Redesigning a minibinder for proteasome assembly chaperone 3

The target, proteasome assembly chaperone 3 from the Chlorella clade: MAATSVSGVPLRSEAFEAEVGGAVARCLLTAYADRLLVIVSQLGTLGSIISAERERVLGGGETYRVDTLLGPREQPLPELCARQLAERLAAAGSYKPLLLCLALRRDALTRAGVAQVVAAVTQHAAAVLGASSAPPAAQPQAPPPM

The starting binder, 69 residues in three helices: DEDEEDLEREAKKLARFFRKFARSPEALRHIVRAFRYIMESEAEDDDDEEERRQRKLYELLIEELSKPQ

A model of the two together, with the target as the first chain:
Amino acid sequence: MAATSVSGVPLRSEAFEAEVGGAVARCLLTAYADRLLVIVSQLGTLGSIISAERERVLGGGETYRVDTLLGPREQPLPELCARQLAERLAAAGSYKPLLLCLALRRDALTRAGVAQVVAAVTQHAAAVLGASSAPPAAQPQAPPPM
Amino acid sequence: DEDEEDLEREAKKLARFFRKFARSPEALRHIVRAFRYIMESEAEDDDDEEERRQRKLYELLIEELSKPQ
């Protein structure tokens, strides 16, 4: 991995299972150089594909543009899931655009199910994002990139 | 089948998207492996028609992404 220095930076990825709505969801969280991929599936499919990107606003707040790329558009709960994930991953240090593939059972696609997805993915975020807040090593200071 | 032609067109569109998303052949292989893991490990067999259609779409997507560039 450290032997190659190309724009395709080595991937950090974690596969895990979570309980959502009383059933197992298979999950994958992968950090690419400039994007995040999250897959949460109970159905053996990728479900809806939803993007969430941080957006500059003139008012100075943080907003997210959430688009459904595949699946029924303007579904409140899947889009809420993508936005909440993007917000929680940003709090964990990643502002990369998020791609969410979400395939929950109908009885798990609820506000509680969304909360379980967000909590489970956030719980595993550190393993994939790395310790992005590295403590300063006692050493000569590198010139800051400007 | 007219539905199958629509799925093939959509799968190719998604494959183009995921190739750009991956940015490298190594990352793309990782994505394909991840998709296979998700789809081969089916935990629920809900035979509703939309879910069957989605499974077919994603099978076609994996085929498209597995082709050499």
């Amino acid at each position: 991995m450290a032997a190659t220095s190309v724009s395709g930076v080595p991937l950090r990825s974690e596969a895990f299972e979570a309980e959502v709505g009383g059933a197992v969801a298979r999950c994958l969280l992968t950090a690419y150089a400039d994007r995040l991929l999250v897959i949460v599936s109970q159905l053996g499919t990728l479900g809806s594909i939803i993007s969430a990107e941080r957006e500059r606003v003139l008012g100075g707040g943080e907003t997210y543009r959430v688009d459904t790329l595949l699946g029924p558009r303007e579904q409140p709960l899947p889009e809420l899931c993508a936005r909440q994930l993007a917000e929680r991953l940003a709090a964990a240090g990643s502002y990369k655009p998020l791609l969410l593939c979400l395939a929950l059972r109908r009885d798990a696609l609820t506000r509680a199910g969304v909360a379980q997805v967000v909590a489970a993915v956030t719980q595993h975020a550190a393993a994939v994002l790395g310790a992005s807040s590295a403590p300063p090593a006692a050493q000569p200071q590198a010139p800051p990139p400007m | 089948d007219e539905d199958e032609e629509d799925l093939e067109r959509e799968a190719k569109k998604l494959a183009r998207f995921f190739r750009k998303f991956a940015r490298s052949p190594e990352a793309l292989r990782h994505i394909v492996r991840a998709f296979r893991y998700i789809m081969e490990s089916e935990a629920e067999d809900d035979d509703d028609e939309e879910e069957r259609r989605q499974r077919k779409l994603y099978e076609l997507l994996i085929e498209e992404l597995s082709k050499p560039q």

The site is a set of target strands and their adjoining loops. Its hydrophobic residues include Leu37, Ile39, Leu46, Ile49 and Leu99, with Tyr32, Arg26 and Arg106 also facing the binder.

Structures and outcomes here are all computed, with each effect judged by comparing predicted interfaces rather than by measurement. Each mutant is built on, and compared with, the best binder so far, called the working design. Replaced residues always belong to the binder, and the partners they touch belong to the target.

What does Y37W/S41M do? Tyr37 in helix 2 and Ser41 in the following loop both rest against target Arg26.

Result: Predicted affinity rises, and both replacements are kept. Trp37 covers target Ala15, Arg26 and Cys27, and its backbone hydrogen-bonds to Arg26. Met41 reaches target Arg26, Ser41, Gln42 and Gly44. The larger side chains probably bury more surface, though their shares cannot be separated.

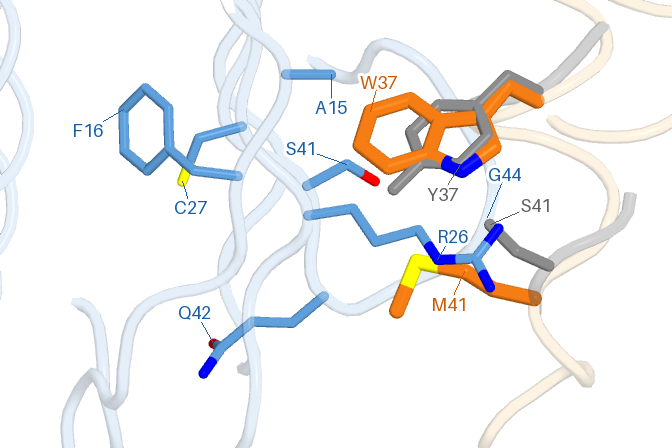
Y37W and S41M near target Ala15, Arg26 and Gln42, with old side chains gray, new ones orange and target residues blue. Each close-up shows one of several predicted models, with close polar atoms joined by dashes; the text follows the consensus of the predictions, so the two can differ.

How does F17Q/E51F/R55I compare? Phe17 in helix 1 contacts target Leu69 and Leu99. In helix 3, Glu51 grazes Leu43, while Arg55 touches Thr45 and hydrogen-bonds to the backbone of Leu43 and Gly44.

Result: This is a poorer predicted binder. Phe51 meets target Leu43, but Gln17 only brushes Leu69, and Ile55 keeps just the Thr45 contact. Lost packing and hydrogen bonds may outweigh the new contact.

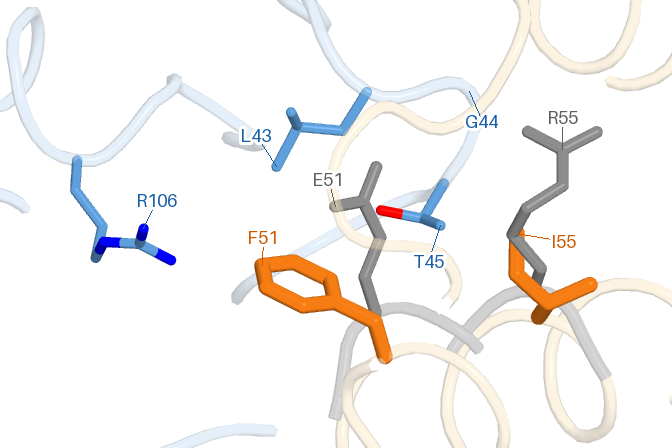
R55I and E51F beside target Leu43, Gly44, Thr45 and Arg106.

What follows from V32I/M39A/D48T? In helix 2, Val32 has no steady partner and Met39 grazes target Gly44. Asp48, in a loop, forms a salt bridge with target Arg106.

Result: The mutant brings a predicted gain and becomes the working design. Ile32 and Ala39 add no contacts, and Thr48 gives up the salt bridge, so the contacts do not explain the improvement.

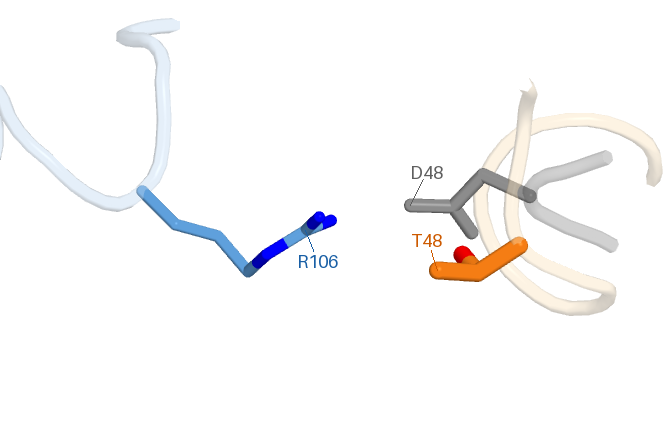
D48T beside target Arg106.

What about E10I/I31L/W37E? Glu10 in helix 1 skims target Leu70, Ile31 in helix 2 meets Tyr32, and Trp37 covers Ala15, Arg26 and Cys27.

Result: Predicted affinity falls. Ile10 has no steady partner, Leu31 makes only light contacts, and Glu37 merely brushes target Arg26 despite their opposite charges. Losing the broad tryptophan ring is the likeliest cause.

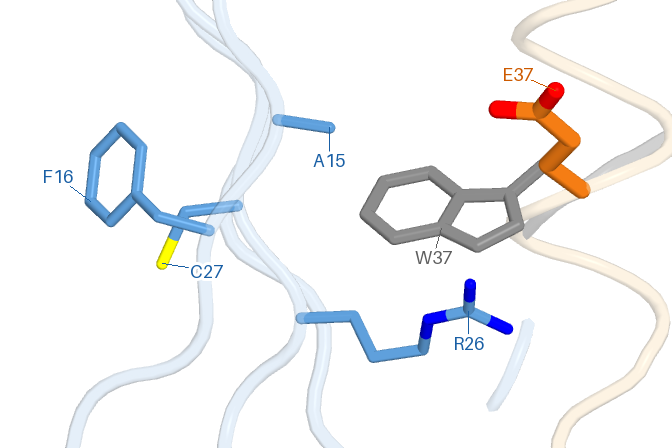
W37E near target Ala15, Phe16, Arg26 and Cys27.

How does F21G/I31M fare? Phe21 in helix 1 sits against target Tyr32, Arg35, Leu37 and Leu99, and Ile31 also touches Tyr32.

Result: The outcome is a predicted loss. Met31 still meets target Tyr32, but Gly21 hardly reaches it. Glycine has no side chain to bury and tends to destabilize helices, either of which could matter.

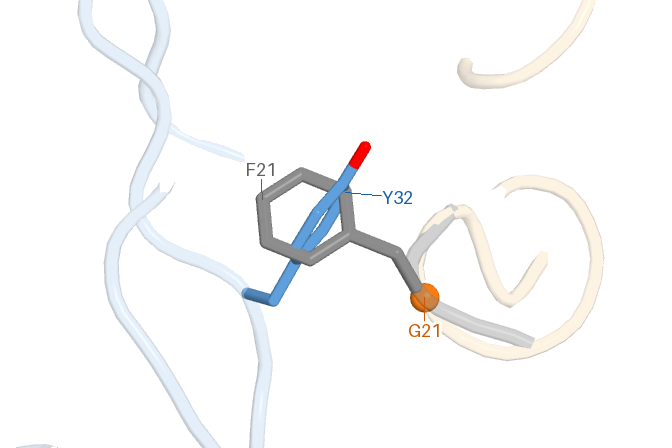
F21G near target Tyr32, with the old binder laid onto the new pose.

What does A39S/L57S do? Ala39 lightly touches target Gly44, and Leu57 in helix 3 leans on Leu70.

Result: Predicted affinity is about the same, and the working design stands. Ser39 keeps its light contact while Ser57 lets go of target Leu70, suggesting that this pairing contributes little.

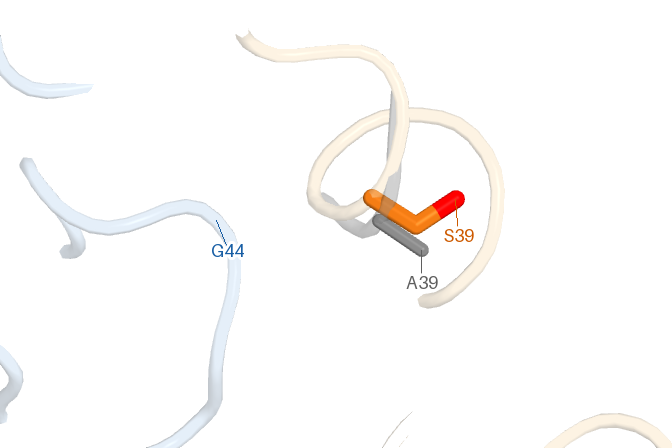
A39S beside target Gly44.

What happens with E44P/Q54E? Glu44, in the loop after helix 2, forms a salt bridge with target Arg105. Gln54 in helix 3 grazes Thr45 and Gly47.

Result: This is a better predicted binder, and both replacements carry forward. Pro44 rests against target Leu43, and Glu54 hydrogen-bonds to Thr45 and the Gly47 backbone. Binder Asp46 also gains a backbone hydrogen bond to target Arg106. Proline may help by stiffening the loop, but neither replacement is tested alone.

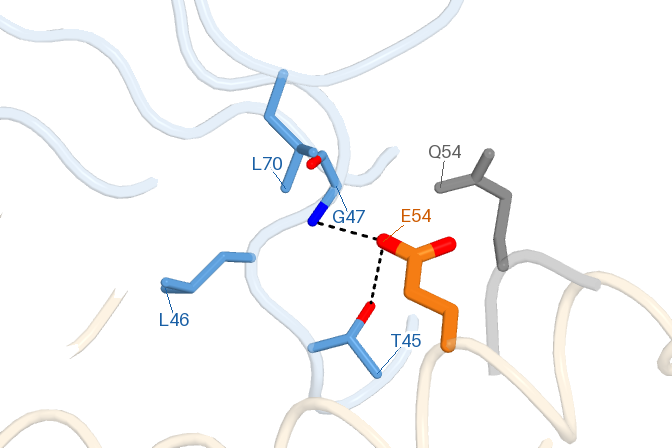
Q54E near target Thr45, Leu46, Gly47 and Leu70.

How does F21I/I31L/R36K compare? Phe21 contacts target Tyr32, Arg35, Leu37 and Leu99, Ile31 meets Tyr32, and Arg36 in helix 2 has no steady partner.

Result: Predicted affinity rises, making this the working design. Ile21 retains target Tyr32 and Arg35, Leu31 brushes Leu28, Tyr32 and Leu37, and Lys36 stays free. Binder Trp37 now also reaches target Phe16. The helices may settle more favorably, though the contacts give no clear explanation.

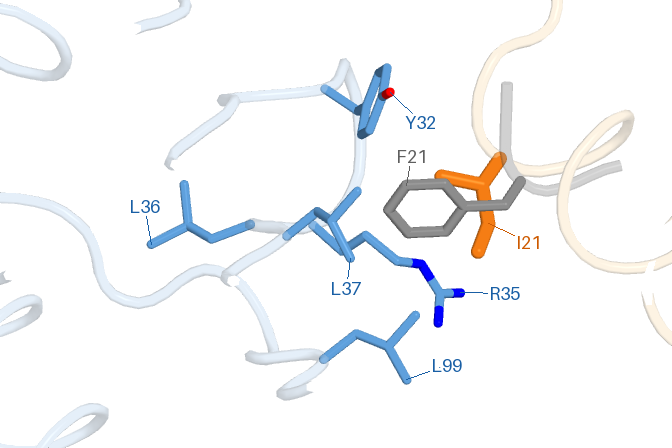
F21I near target Tyr32, Arg35, Leu37 and Leu99.

What about S24M/E54D? Ser24, in the loop before helix 2, has no steady partner. In the current model, Glu54 only skims target Thr45 and Gly47.

Result: There is no clear predicted change. Met24 finds no partner, and the shorter Asp54 touches target Thr45. The hydrogen bonds modelled earlier for Glu54 therefore seem dispensable.

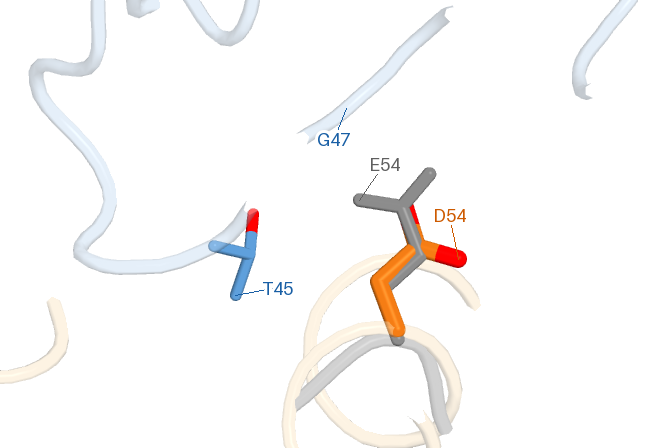
E54D beside target Thr45 and Gly47.

What follows from A34F/F35I/E51M? In helix 2, Ala34 meets target Leu28, and Phe35 contacts Ile39 and Leu46. Glu51 now forms a salt bridge with Arg106.

Result: The mutant is a poorer predicted binder. Phe34 spreads over target Ala15, Cys27, Leu28 and Ile39, while binder Trp37 loses Ala15 and Phe16, which suggests crowding. Ile35 keeps only Leu46, and Met51 trades the salt bridge for contact with Leu43. Any of these could contribute.

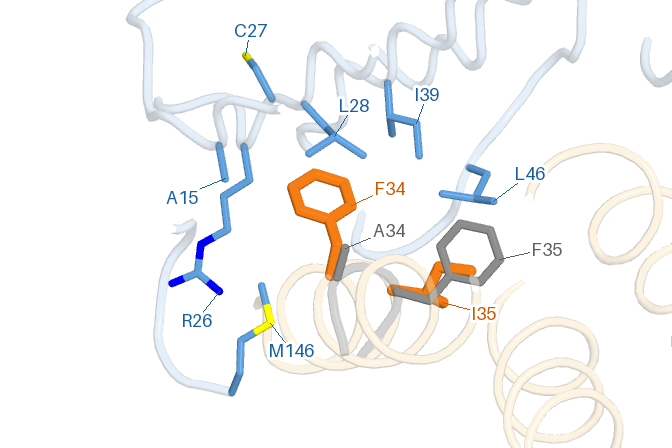
A34F and F35I near target Ala15, Cys27, Leu28, Ile39 and Leu46.

How does F18L/A27V/Y58L fare? Phe18 in helix 1 contacts target Leu46 and Ile49. Ala27 in helix 2 grazes Leu11 and Tyr32, and Tyr58 in helix 3 lies along Gly44, Thr45 and Leu46.

Result: Predicted affinity falls. Leu18 only brushes target Leu99, Val27 presses against Tyr32, and Leu58 retains just Leu46. Leucine may be too small to fill the space Phe18 leaves, and valine may crowd its neighbors.

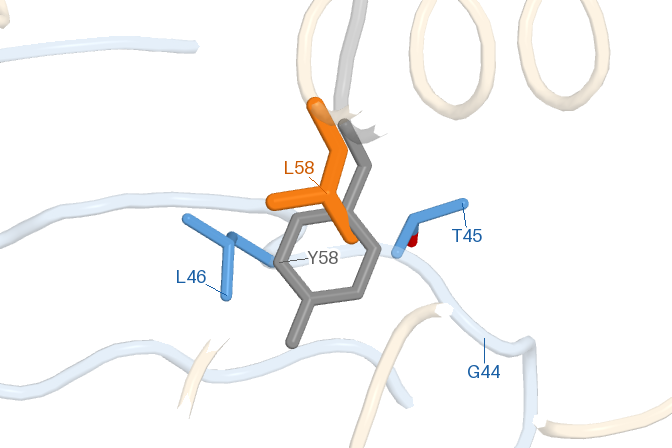
Y58L beside target Gly44, Thr45 and Leu46.

What does A22L/E26T/A39H do? Ala22 in helix 1 skims target Tyr32, Glu26 in helix 2 has no steady partner, and Ala39 skims Gly44.

Result: A predicted loss follows. Leu22 meets target Tyr32, His39 hydrogen-bonds to the Gly44 backbone, and Thr26 stays free. However, binder Phe18 loses target Ile49 and binder Ile21 loses Tyr32, so the added bulk may displace helix 1.

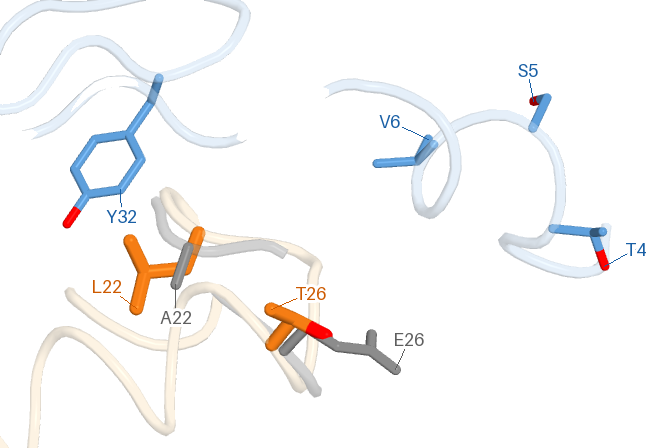
E26T and A22L near target Thr4, Ser5, Val6 and Tyr32.

What happens with I21T/E26D? Ile21 rests against target Tyr32 and Arg35, while Glu26 has no steady partner.

Result: Predicted affinity holds steady. Thr21 keeps both contacts, perhaps because it branches like isoleucine. Asp26 touches target Ala3, one of several new contacts with the target's N-terminal stretch that bring no evident benefit.

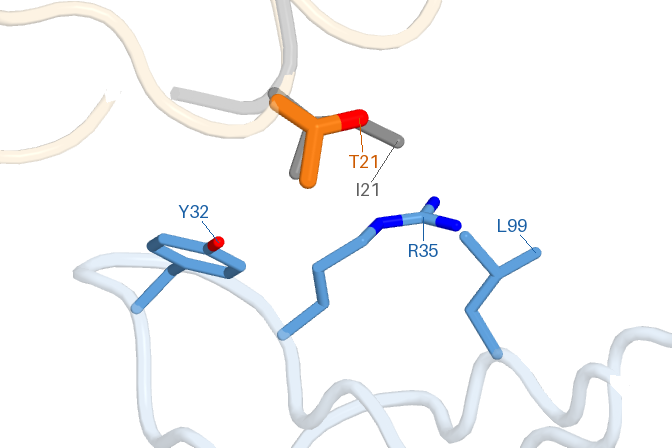
I21T near target Tyr32, Arg35 and Leu99.

How does A27V/E40P/L61I compare? Ala27 grazes target Leu11 and Tyr32, Glu40 in helix 2 forms a salt bridge with Arg26, and Leu61 in helix 3 brushes Leu46.

Result: Predicted affinity falls sharply. Val27 presses against target Tyr32, Pro40 loses the salt bridge, and Ile61 loses contact. Proline lacks the backbone hydrogen a helix needs and may distort helix 2. Val27 is also suspect, having now appeared in two predicted losses.

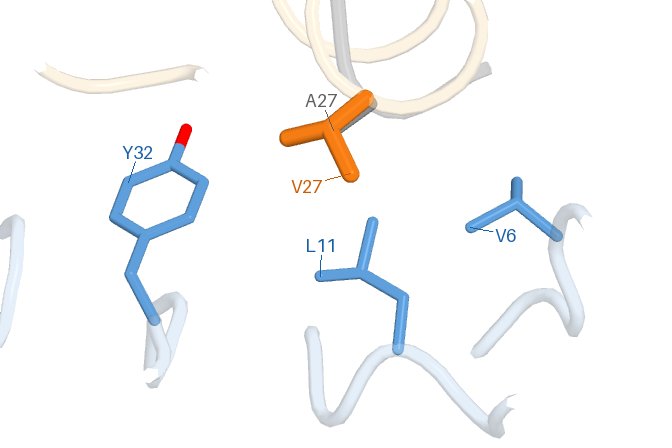
A27V near target Val6, Leu11 and Tyr32.

What about A22T/R33M/E40D? Ala22 skims target Tyr32, Arg33 in helix 2 touches the terminal Met146, and Glu40 pairs with Arg26.

Result: The mutant is a comparable predicted binder. Thr22 meets target Tyr32, Met33 has no steady partner, and Asp40 only grazes Arg26. The salt bridge appears expendable, so its loss alone probably does not explain the previous mutant.

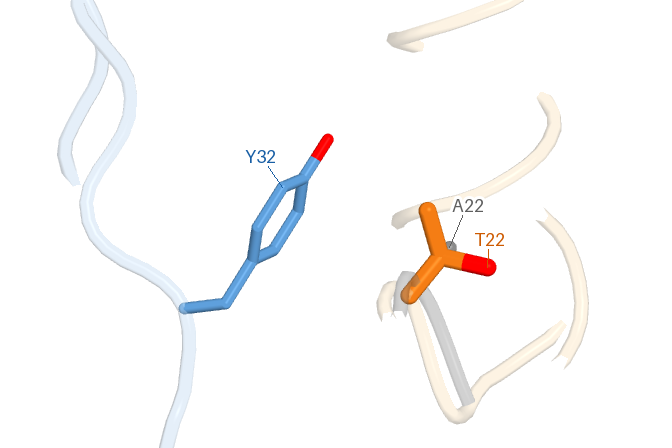
A22T beside target Tyr32.

What follows from F17V/Y58L/P68A? Phe17 contacts target Leu69 and Leu99, Tyr58 lies along Gly44, Thr45 and Leu46, and Pro68 in the binder's tail is free.

Result: Predicted affinity is essentially unchanged. Val17 just reaches target Leu99, Leu58 keeps Leu46, and Ala68 stays free. Neither aromatic ring seems essential, which points to F18L or A27V in the earlier loss involving Y58L.

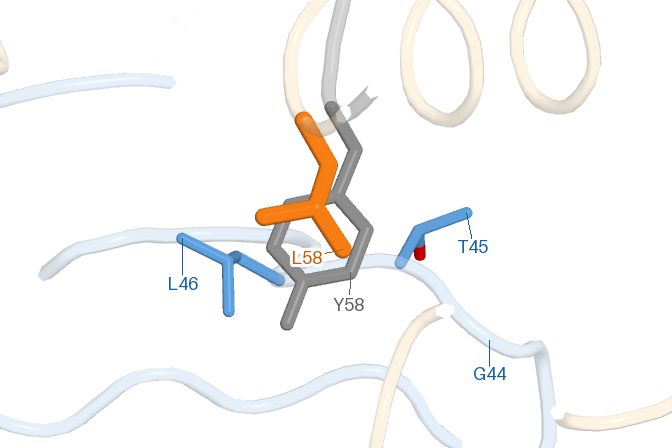
Y58L near target Gly44, Thr45 and Leu46.

How does L14R/L31M/R33D fare? Leu14 in helix 1 leans on target Leu70, Leu31 brushes Leu28, Tyr32 and Leu37, and Arg33 touches Met146.

Result: Neither a predicted gain nor a loss emerges. Arg14 still meets target Leu70, plausibly through the hydrocarbon part of its side chain. Met31 contacts Tyr32, and Asp33 releases Met146 at no apparent cost.

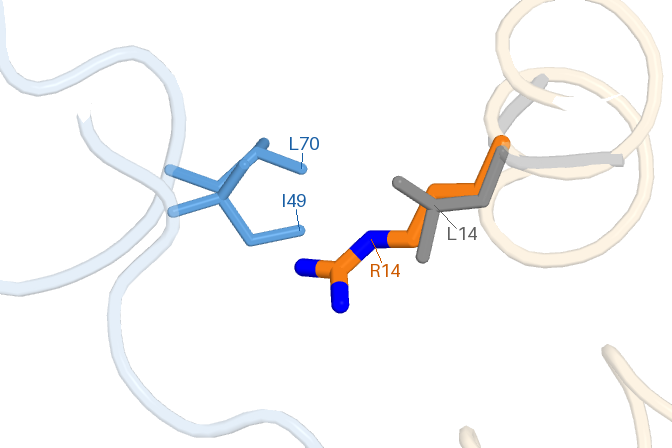
L14R near target Ile49 and Leu70.

What does F18N/E51G do? Phe18 sits against target Leu46 and Ile49, and Glu51 forms its salt bridge with Arg106.

Result: This is a far poorer predicted binder. Neither new residue holds a steady contact, and binder Asp46 also loses its salt bridge with target Arg106. Small, polar asparagine suits the hydrophobic patch badly, and glycine may loosen helix 3. Both could contribute.

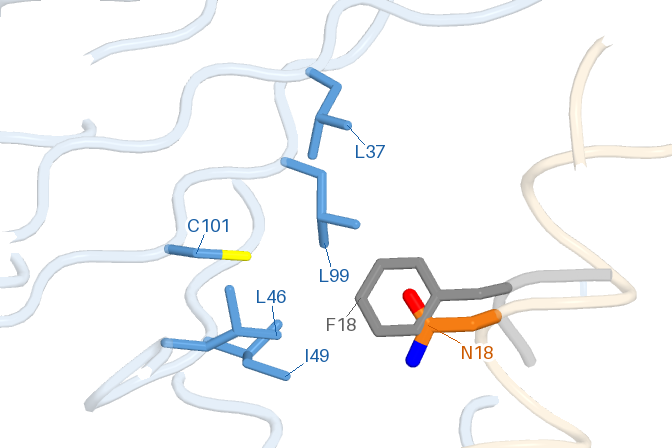
F18N near target Leu37, Leu46, Ile49, Leu99 and Cys101.

What happens with E26D/L31M/Y58R? Glu26 has no steady partner, Leu31 brushes target Leu28, Tyr32 and Leu37, and Tyr58 lies along Gly44, Thr45 and Leu46.

Result: Predicted affinity stays level. Asp26 touches target Ala3, Met31 meets Tyr32, and Arg58 hydrogen-bonds to the Gly44 backbone, possibly offsetting the lost ring contacts.

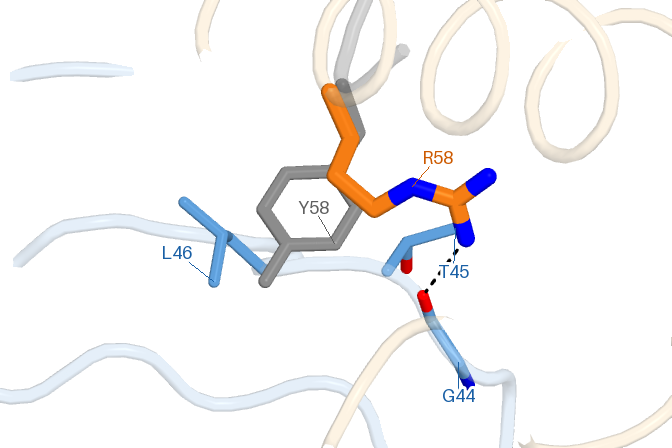
Y58R beside target Gly44, Thr45 and Leu46.

The best design overall is the working design, carrying Y37W/S41M, V32I/M39A/D48T, E44P/Q54E and F21I/I31L/R36K. It is a far better predicted binder than the start, with a confidently modelled interface.

Its sequence: DEDEEDLEREAKKLARFFRKIARSPEALRHLIRAFKWIAEMEAPDDDTEEERRERKLYELLIEELSKPQ

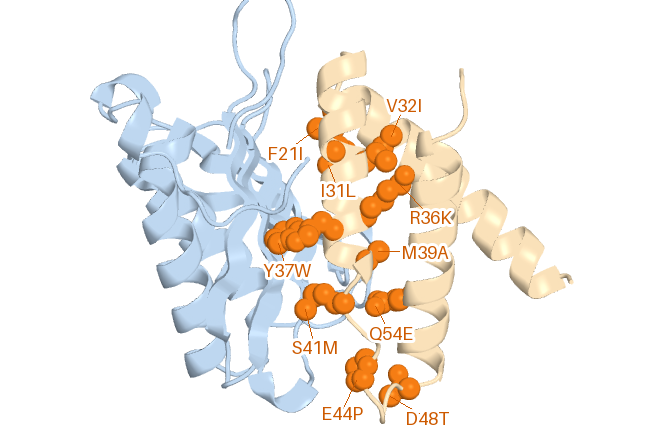
The whole final complex, with the target pale blue, the binder pale orange and side chains that differ from the start as orange spheres.

What does this target want from a binder? Replacements always came in groups, so each preference is an inference. The predictions favor large hydrophobic side chains at the core: binder Phe18 against target Leu46 and Ile49, Phe35 against Ile39 and Leu46, Trp37 across Ala15, Phe16 and Arg26, and Met41 beside Arg26 and Gln42. They also favor binder Pro44 by target Leu43 and acidic residues near target Arg106, notably Glu51, whose every replacement accompanies a predicted loss.

Binder position 21 accepts a branched side chain against target Tyr32, while positions 27 and 34 seem best left as alanine. Positions 14, 17, 31, 33, 57 and 58 tolerate some variety. The predictions argue against glycine or proline within the helices, smaller or polar residues at 18 and 37, and added bulk that wins new contacts while displacing existing ones.